Interviewer: A lysine juts from a helix in the middle of this site. The target is a VapC family toxin from a type II toxin-antitoxin system of the Rhizobium/Agrobacterium group, and the binder is an antibody Fv.

Target: MTLVIDASITASWLLPDEQSAGGQAWFTKTLRQGAAVPAIWQYEVRNILRICEKRGRLGPVGIVKALETLASLPIVTASMEGWDHIMWLSARHTLTIYDAAYLELALRVDGQLATFDRALAAAAQANGVLACV

Starting design: VH: QITLKESGPTLVKPTQTLTLTCSFSGFSLDEPLVIVGWIRQPPGKALEWLALIASTNVKAHTTSLKTRLTISKDTSKNQVVLTMTNMDPVDTATYYCARNPGGLNVFVMAFAIWGQGTTVTVSS VL: ELVLTQPPSVSAAPGQKVTISCSGSSSDVRYLGVSWYQQLPGTAPKLLIYDNDERPSGIPDRFSGSKSGTSATLGITGLQTGDEADYYCGTFDYRHNTYVFGGGTELTVL

Backbone model:
């Protein structure tokens, strides 16, 4: 079953101060079976790193380590499709377009979505695609 | 086999600029996950980290000496260069270059492979 | 800025076990990978442990590392006279973008 991960899950692997048992479980599962992400994930993750740098949580060497970690993981970026469905999911569940893209991908690939975002998790559960460790 | 060797002057006068070269073999700074750093040790004292440079050209410097230190690399020559301005007798030390562990699929922030060190005396 | 504090010296008899502590000045150490280095007299340092408990190839398993909270520990079992050396902990402080060594611990084998 295809695993879809979002930026909140990914950040728990890249930021030393966000490590958790739940995040580590998702890291192990991703290493074992891989994961899929929408194209926006690439920007969201890098933006998280830039914001952390601006706030003094992470310096330039930490950015390099985070990006090398991402490059080493079996994560595949899916093509952006289903814009009508993304718009509908966004309206139906009061999600940002960015969050709706993750949910749409999980539905389109008949997969499961892992997230720490409560609103996105609730929408994934309502659609029967919320991942469990 | 990975090796590193420090070279440069062994005696400098106060206020002069020190330039040390780390020459290495068995790896390239084109490789991902590579970091080379400089560490010094005054006689009878603890190790003091000075600076590092990653294969991506990202750099870090110890805060107390940041304005005096410059680190650079020349990938075609397999060299990393440290420059330290305004030398003082308290900077008398053995200077080492070292790199992080190799042969791993992860980025490790530790110094695994060291040169033999070069002793620099700062005296008037 | 992060400071790593080690005892100045420790001693133990041959064949015994010794531990060396490394205490961080900041809770950030909970999330950092701590490394341990051995420096024999007149030689360059040698990496013994990285990422709290990992041994590089060629380091015997009588050297071990662990971390609890903001304190890391190097353990040496089956102590030998050849283990007389200075031992340093170190870590990379990602917040300040700097590497930090502890002050060093002199191990005497009596």
């Amino acid at each position: 079953m295809t695993l879809v991960i979002d930026a909140s899950i990914t950040a728990s692997w890249l930021l030393p101060d966000e490590q958790s048992a739940g995040g580590q479980a998702w890291f192990t599962k991703t290493l074992r079976q891989g994961a899929a992400v929408p194209a926006i994930w690439q920007y969201e993750v890098r933006n998280i790193l830039r914001i952390c740098e601006k706030r003094g949580r992470l310096g330039p060497v930490g950015i390099v380590k985070a990006l090398e970690t991402l490059a080493s993981l079996p994560i595949v970026t899916a093509s952006m499709e289903g814009w009508d469905h993304i718009m509908w999911l966004s309206a139906r569940h009061t999600l940002t377009i960015y969050d709706a893209a993750y949910l749409e991908l999980a539905l389109r690939v008949d997969g499961q979505l892992a997230t720490f975002d409560r609103a996105l998790a609730a929408a994934a559960q309502a659609n029967g695609v919320l991942a469990c460790v | 086999q990975i090796t590193l060797k420090e070279s440069g002057p062994t005696l400098v006068k106060p206020t002069q600029t020190l330039t040390l070269t780390c020459s290495f073999s068995g790896f390239s700074l084109d490789e991902p996950l590579v970091i080379v750093g400089w560490i010094r040790q005054p006689p009878g004292k603890a190790l003091e980290w000075l600076a590092l440079i990653a294969s991506t050209n990202v750099k870090a410097h110890t805060t107390s000496l940041k304005t005096r230190l410059t680190i650079s690399k020349d990938t075609s020559k397999n060299q990393v260069v440290l420059t330290m301005t305004n030398m003082d007798p308290v900077d008398t030390a053995t200077y080492y270059c070292a790199r992080n562990p190799g042969g791993l699929n992860v980025f490790v922030m530790a110094f695994a492979i060291w040169g033999q060190g070069t002793t620099v005396t700062v005296s008037s | 800025e992060l400071v790593l504090t080690q005892p100045p010296s420790v001693s133990a008899a041959p064949g015994q076990k010794v531990t060396i502590s490394c205490s961080g000045s900041s809770s950030d150490v909970r999330y950092l990978g701590v490394s341990w280095y051995q420096q024999l007299p007149g030689t360059a340092p040698k990496l013994l442990i990285y990422d709290n408990d990992e041994r590089p190839s060629g380091i015997p398993d009588r050297f071990s590392g662990s971390k609890s909270g903001t304190s890391a520990t190097l353990g040496i079992t089956g102590l030998q006279t050849g283990d007389e050396a200075d031992y340093y902990c170190g870590t990379f402080d990602y917040r300040h973008n700097t590497y930090v060594f502890g002050g060093g611990t002199e191990l005497t084998v009596l």

How does the antibody sit?

Designer: It meets that lysine, Lys65, and its helix neighbours Val61, Val64 and Glu68, and reaches a loop at Pro16. All structures and outcomes here are computed, not measured. Antibody residues carry HC or LC for heavy or light chain, unprefixed residues are the target's, and numbering runs sequentially along each chain.

Interviewer: What does HC Ala54→Leu do in CDR-H2?

Designer: It gives a predicted gain and becomes the reference, the design to beat. Alanine has no steady contact, whereas leucine reaches Val61 and Val64, probably covering exposed hydrophobic surface. LC Arg95 also gains a hydrogen bond to the Gly56 backbone.

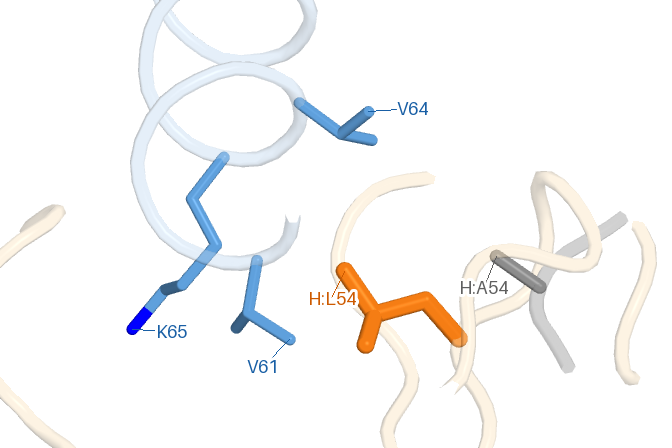
HC Ala54→Leu beside Val61, Val64 and Lys65, with the old side chain gray, the new one orange and target residues blue. The close-ups each come from a single predicted structure, whose polar contacts are dashed; only those that persist from model to model count as bonds in the text.

Interviewer: And LC Tyr94→Lys, in CDR-L3?

Designer: A large predicted loss. Tyrosine rests against Pro16, Leu58 and Gly62, with a backbone hydrogen bond to Gly59. The mutant cannot be placed reliably, but a flexible cation plausibly suits this nonpolar patch poorly.

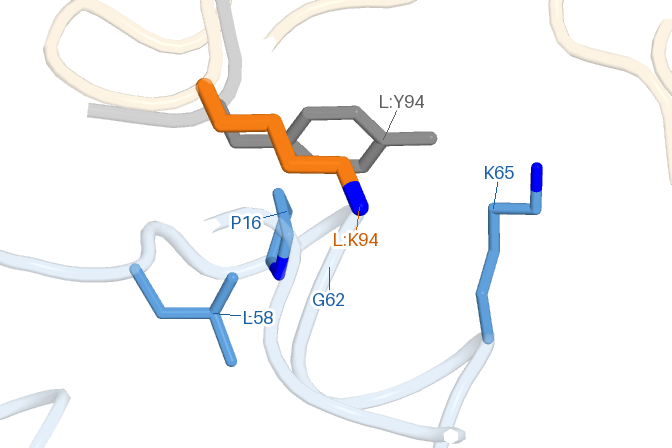
LC Tyr94→Lys laid onto the reference pose, with Pro16, Leu58, Gly62 and Lys65.

Interviewer: What about LC Tyr94→Arg?

Designer: That mutant is also far less likely to bind, by the model, and has no dependable pose. Losing the ring, adding positive charge near Lys65, or both may be responsible.

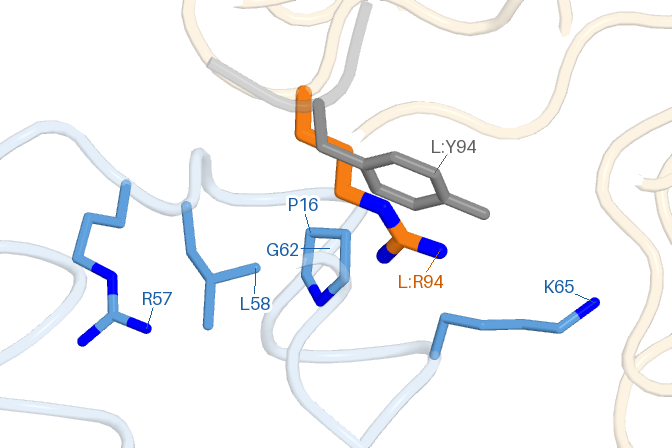
LC Tyr94→Arg with Pro16, Arg57, Leu58, Gly62 and Lys65.

Interviewer: How does HC Val108→Thr fare in CDR-H3?

Designer: The prediction is about level, so valine stays. Both residues hydrogen-bond to Lys65 through their backbone, which may explain why a similarly shaped polar side chain is tolerated.

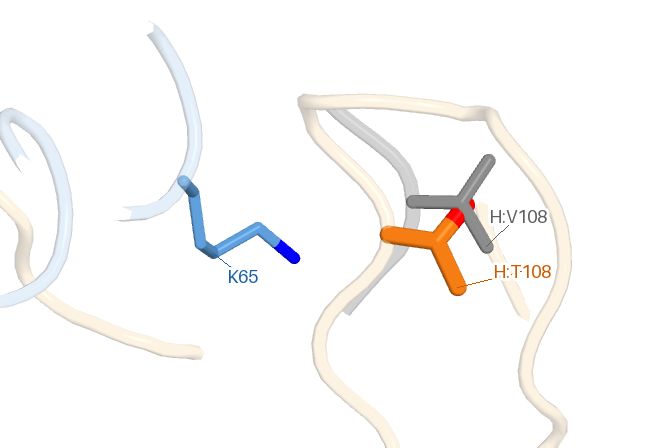
HC Val108→Thr beside Lys65.

Interviewer: And HC Val58→Glu in CDR-H2 with HC Phe107→His in CDR-H3?

Designer: Essentially no predicted change, and neither is kept. Glutamate touches Pro60, Val61 and Val64 as valine does. Phenylalanine spans Trp13 through Pro16 plus Gln19; histidine keeps only Pro16 and Gln19, while HC Val106 picks up Leu14, perhaps compensating.

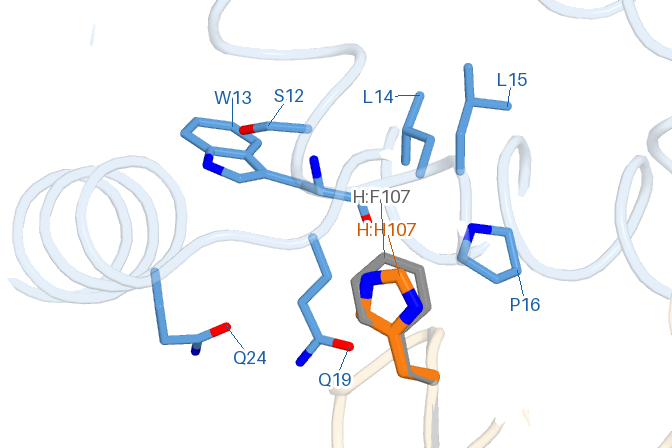
HC Phe107→His with Ser12 through Pro16, Gln19 and Gln24.

Interviewer: What comes of HC Pro32→Arg in CDR-H1 with LC Tyr94→Phe?

Designer: This pair is more likely to bind, by the model, and becomes the reference. Proline only grazes Glu68 and Ser72, while arginine lies against Ala71 and hydrogen-bonds to its backbone and to Ser72. Phenylalanine preserves tyrosine's contacts. Arginine's reach is a plausible cause, though the two replacements are not separated.

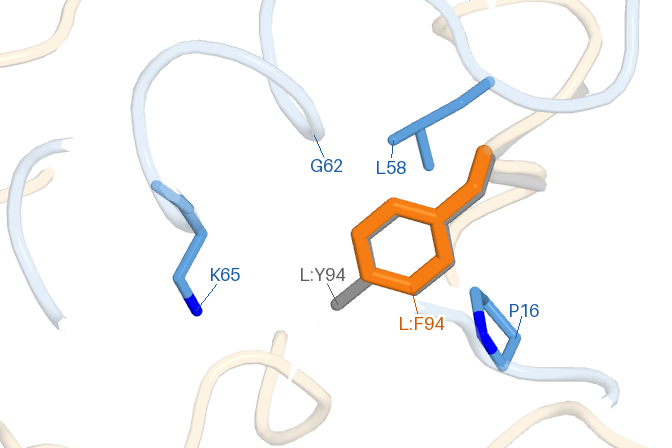
LC Tyr94→Phe with Pro16, Leu58, Gly62 and Lys65.

Interviewer: And HC Arg32→Asp?

Designer: A predicted loss. The Ala71 and Ser72 contacts disappear, and HC Leu33 comes off Lys65. Aspartate also puts a negative charge near Glu68, which probably repels it.

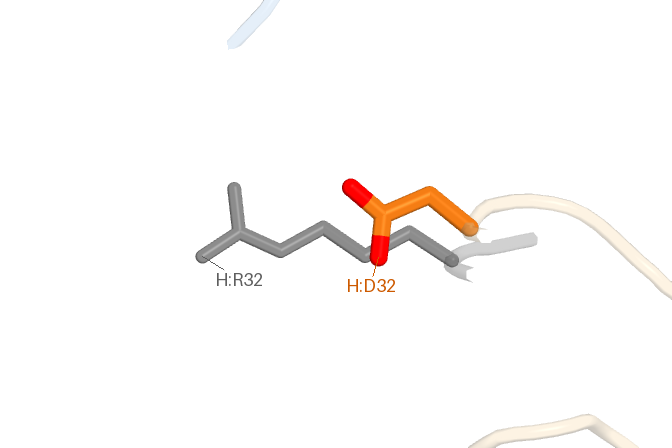
HC Arg32→Asp, with the earlier binder laid onto the mutant's pose.

Interviewer: What about HC Leu33→Phe in CDR-H1 with LC Phe92→Arg in CDR-L3?

Designer: The predicted loss is large. In the reference, the leucine touches Lys65 and Glu68, and the phenylalanine covers Val61. No trustworthy arrangement emerges for the mutant. A charge against Val61 may be costly, but either replacement could contribute.

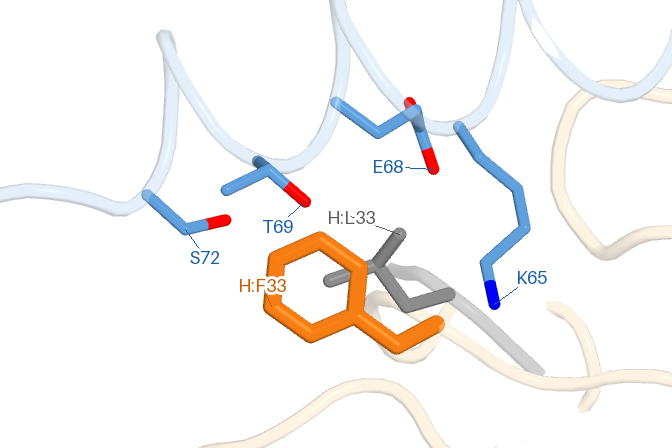
HC Leu33→Phe laid onto the reference pose, with Lys65, Glu68, Thr69 and Ser72.

Interviewer: And HC Arg32→Leu with LC Asn97→Val, in CDR-L3?

Designer: Binding becomes far less likely, by the model. LC Asn97 normally touches Pro60 and Val61 and hydrogen-bonds to the Val61 backbone. The mutant's placement is uncertain, but neither new side chain can form hydrogen bonds, so polar anchors at both ends of the helix are presumably lost.

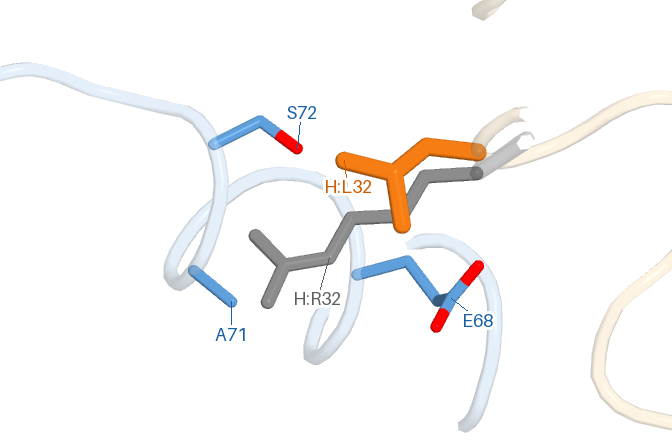
HC Arg32→Leu laid onto the reference pose, with Glu68, Ala71 and Ser72.

Interviewer: How about HC Val58→Leu with LC Phe94→Trp?

Designer: They bring a large predicted loss. Leucine keeps valine's contacts. Tryptophan trades Leu58 for Val61 and Lys65, while HC Val106 and HC Met109 lose their packing against Lys65. The bigger ring may disturb CDR-H3, although its effect is not isolated.

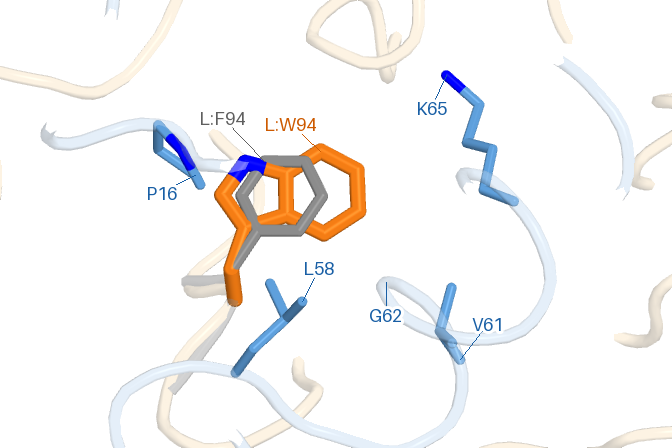
LC Phe94→Trp with Pro16, Leu58, Val61, Gly62 and Lys65.

Interviewer: And HC Val108→Tyr with LC Phe94→Asp?

Designer: Less likely to bind, by the model. Aspartate forms a salt bridge with Lys65 but leaves Pro16 and Gly62, and tyrosine loses valine's backbone bond to Lys65. HC Arg32 swaps its hydrogen bonds for a salt bridge with Glu68, and HC Leu33 slips off Lys65. The new charge pairs apparently do not repay what is lost.

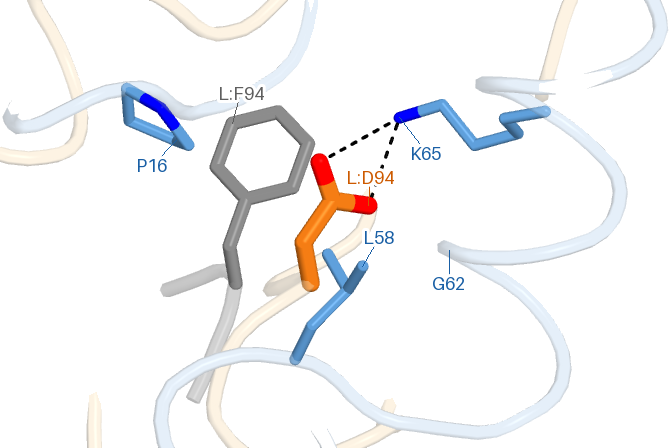
LC Phe94→Asp with Pro16, Leu58, Gly62 and Lys65.

Interviewer: What happens with HC Leu54→Trp and HC Val108→Trp?

Designer: A large predicted loss, with no convincing pose. Leucine fits against Val61 and Val64, and valine's backbone holds Lys65. Two bulky rings may overfill that space, though no mutant contacts confirm it.

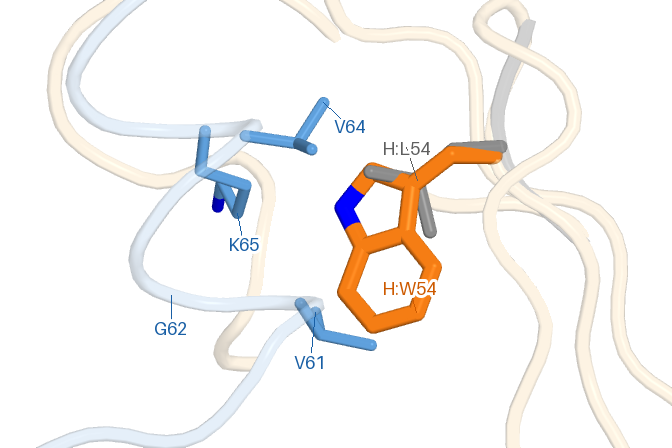
HC Leu54→Trp laid onto the reference pose, with Val61, Gly62, Val64 and Lys65.

Interviewer: And HC Asn105→Ser in CDR-H3 with LC Phe94→His?

Designer: By the model, this mutant is far less likely to bind. Asparagine and serine both merely brush the target. Histidine keeps the backbone bond to Gly59 but loses Pro16, Leu58 and Gly62, suggesting that a smaller, polar ring fills the patch poorly. HC Arg32 also leaves Ala71 and Ser72 for Glu68, so the cause may be shared.

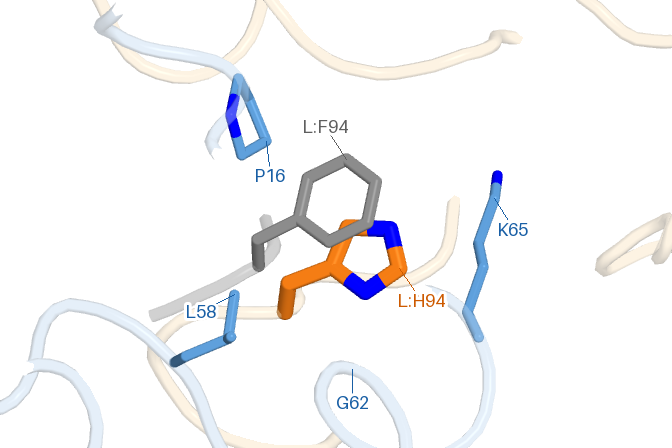
LC Phe94→His with Pro16, Leu58, Gly62 and Lys65.

Interviewer: What does LC Asn97→Asp do?

Designer: It yields a predicted gain and is carried forward. Aspartate keeps the contact and backbone hydrogen bond with Val61, and touches Gly59 instead of Pro60, although HC Arg32 loses its bond to Ser72. Backbone NH groups are exposed at the start of a helix, so a negative charge probably suits this spot.

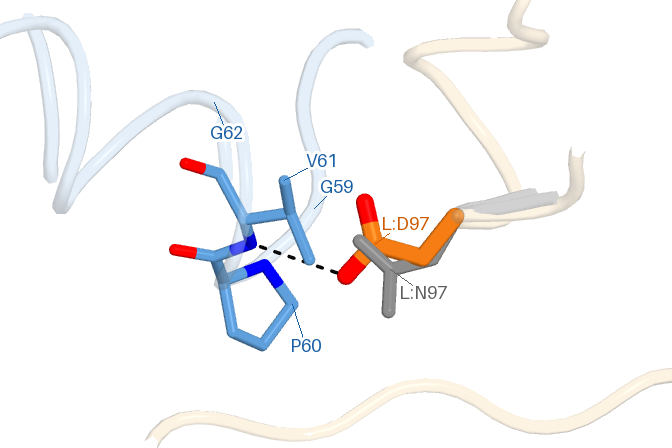
LC Asn97→Asp with Gly59, Pro60, Val61 and Gly62.

Interviewer: And HC Val106→Pro with HC Phe107→Asn?

Designer: Together they make binding more likely, by the model, and join the reference. Proline retains valine's contacts with Lys65, Ala66 and Thr69 and adds Leu14. Asparagine covers less than phenylalanine, but keeps Pro16 and Gln19 and hydrogen-bonds to the Trp13 backbone. A stiffer loop, the new bond, or both could explain it.

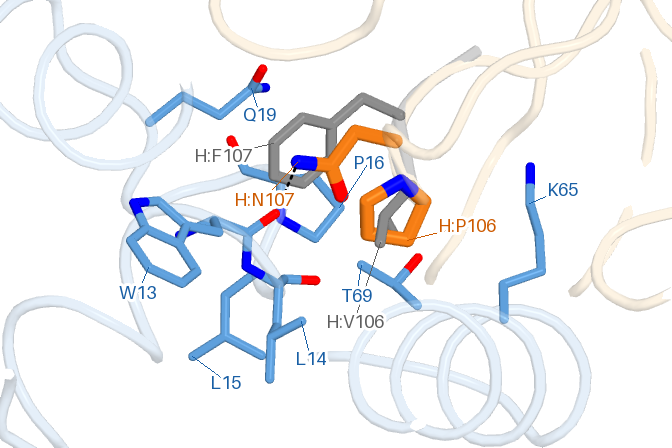
HC Val106→Pro and HC Phe107→Asn with Trp13 through Pro16, Gln19, Lys65 and Thr69.

Interviewer: What about HC Leu33→Phe with HC Asn107→Leu?

Designer: The prediction hardly moves, so the reference stands. Phenylalanine gives up Lys65 and the backbone bond to Glu68 but reaches Thr69 and Ser72. The new leucine trades the Trp13 bond for contact with Leu14 and Leu15. HC Arg32 regains Ser72, while HC Pro106 loses Ala66 and its bond to Lys65. These exchanges may roughly cancel.

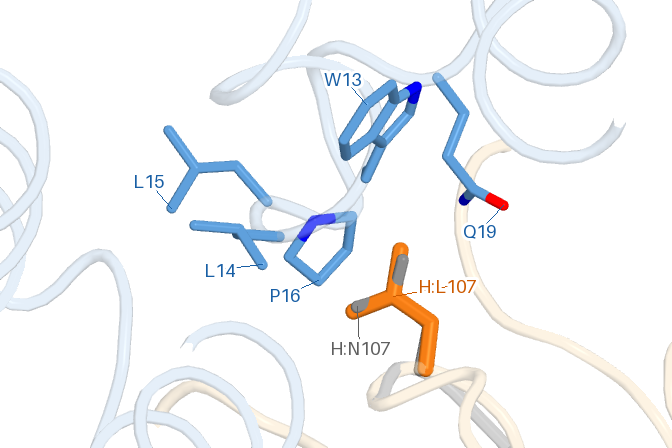
HC Asn107→Leu with Trp13 through Pro16 and Gln19.

Interviewer: Which design comes out best?

Designer: The one carrying HC Pro32→Arg, HC Ala54→Leu, HC Val106→Pro, HC Phe107→Asn, LC Tyr94→Phe and LC Asn97→Asp. It shows a large predicted gain over the start, with a confidently modelled interface.

Its sequence: VH: QITLKESGPTLVKPTQTLTLTCSFSGFSLDERLVIVGWIRQPPGKALEWLALILSTNVKAHTTSLKTRLTISKDTSKNQVVLTMTNMDPVDTATYYCARNPGGLNPNVMAFAIWGQGTTVTVSS VL: ELVLTQPPSVSAAPGQKVTISCSGSSSDVRYLGVSWYQQLPGTAPKLLIYDNDERPSGIPDRFSGSKSGTSATLGITGLQTGDEADYYCGTFDFRHDTYVFGGGTELTVL

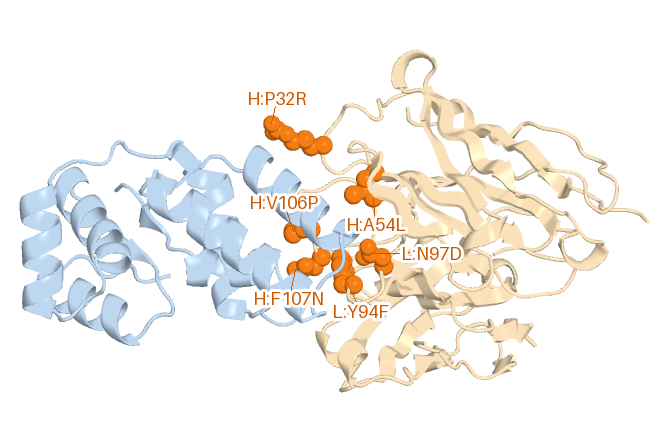
The final complex, with the target pale blue, the binder pale orange and side chains that differ from the start as orange spheres.

Interviewer: So what does this target want from a binder?

Designer: The predictions favor hydrophobic cover for Val61 and Val64, with HC Leu54 touching both and LC Phe92 on Val61, and a phenylalanine or tyrosine at LC position 94 against Pro16, Leu58 and Gly62. They favor polar anchors at both ends of the helix: LC Asp97 at the Val61 backbone and, probably, HC Arg32 at Ala71. Between them, Lys65 is held by the backbones of HC Pro106 and HC Val108. HC position 107 accepts varied side chains, with asparagine beside HC Pro106 in the best design.

They disfavor positive charge at LC position 94 and aspartate at HC position 32, near Glu68. Less certainly, since the evidence comes from pairs, they also disfavor tryptophan, histidine or aspartate at LC position 94, arginine at LC position 92, nonpolar replacements for the anchors, and large rings at HC positions 54 and 108.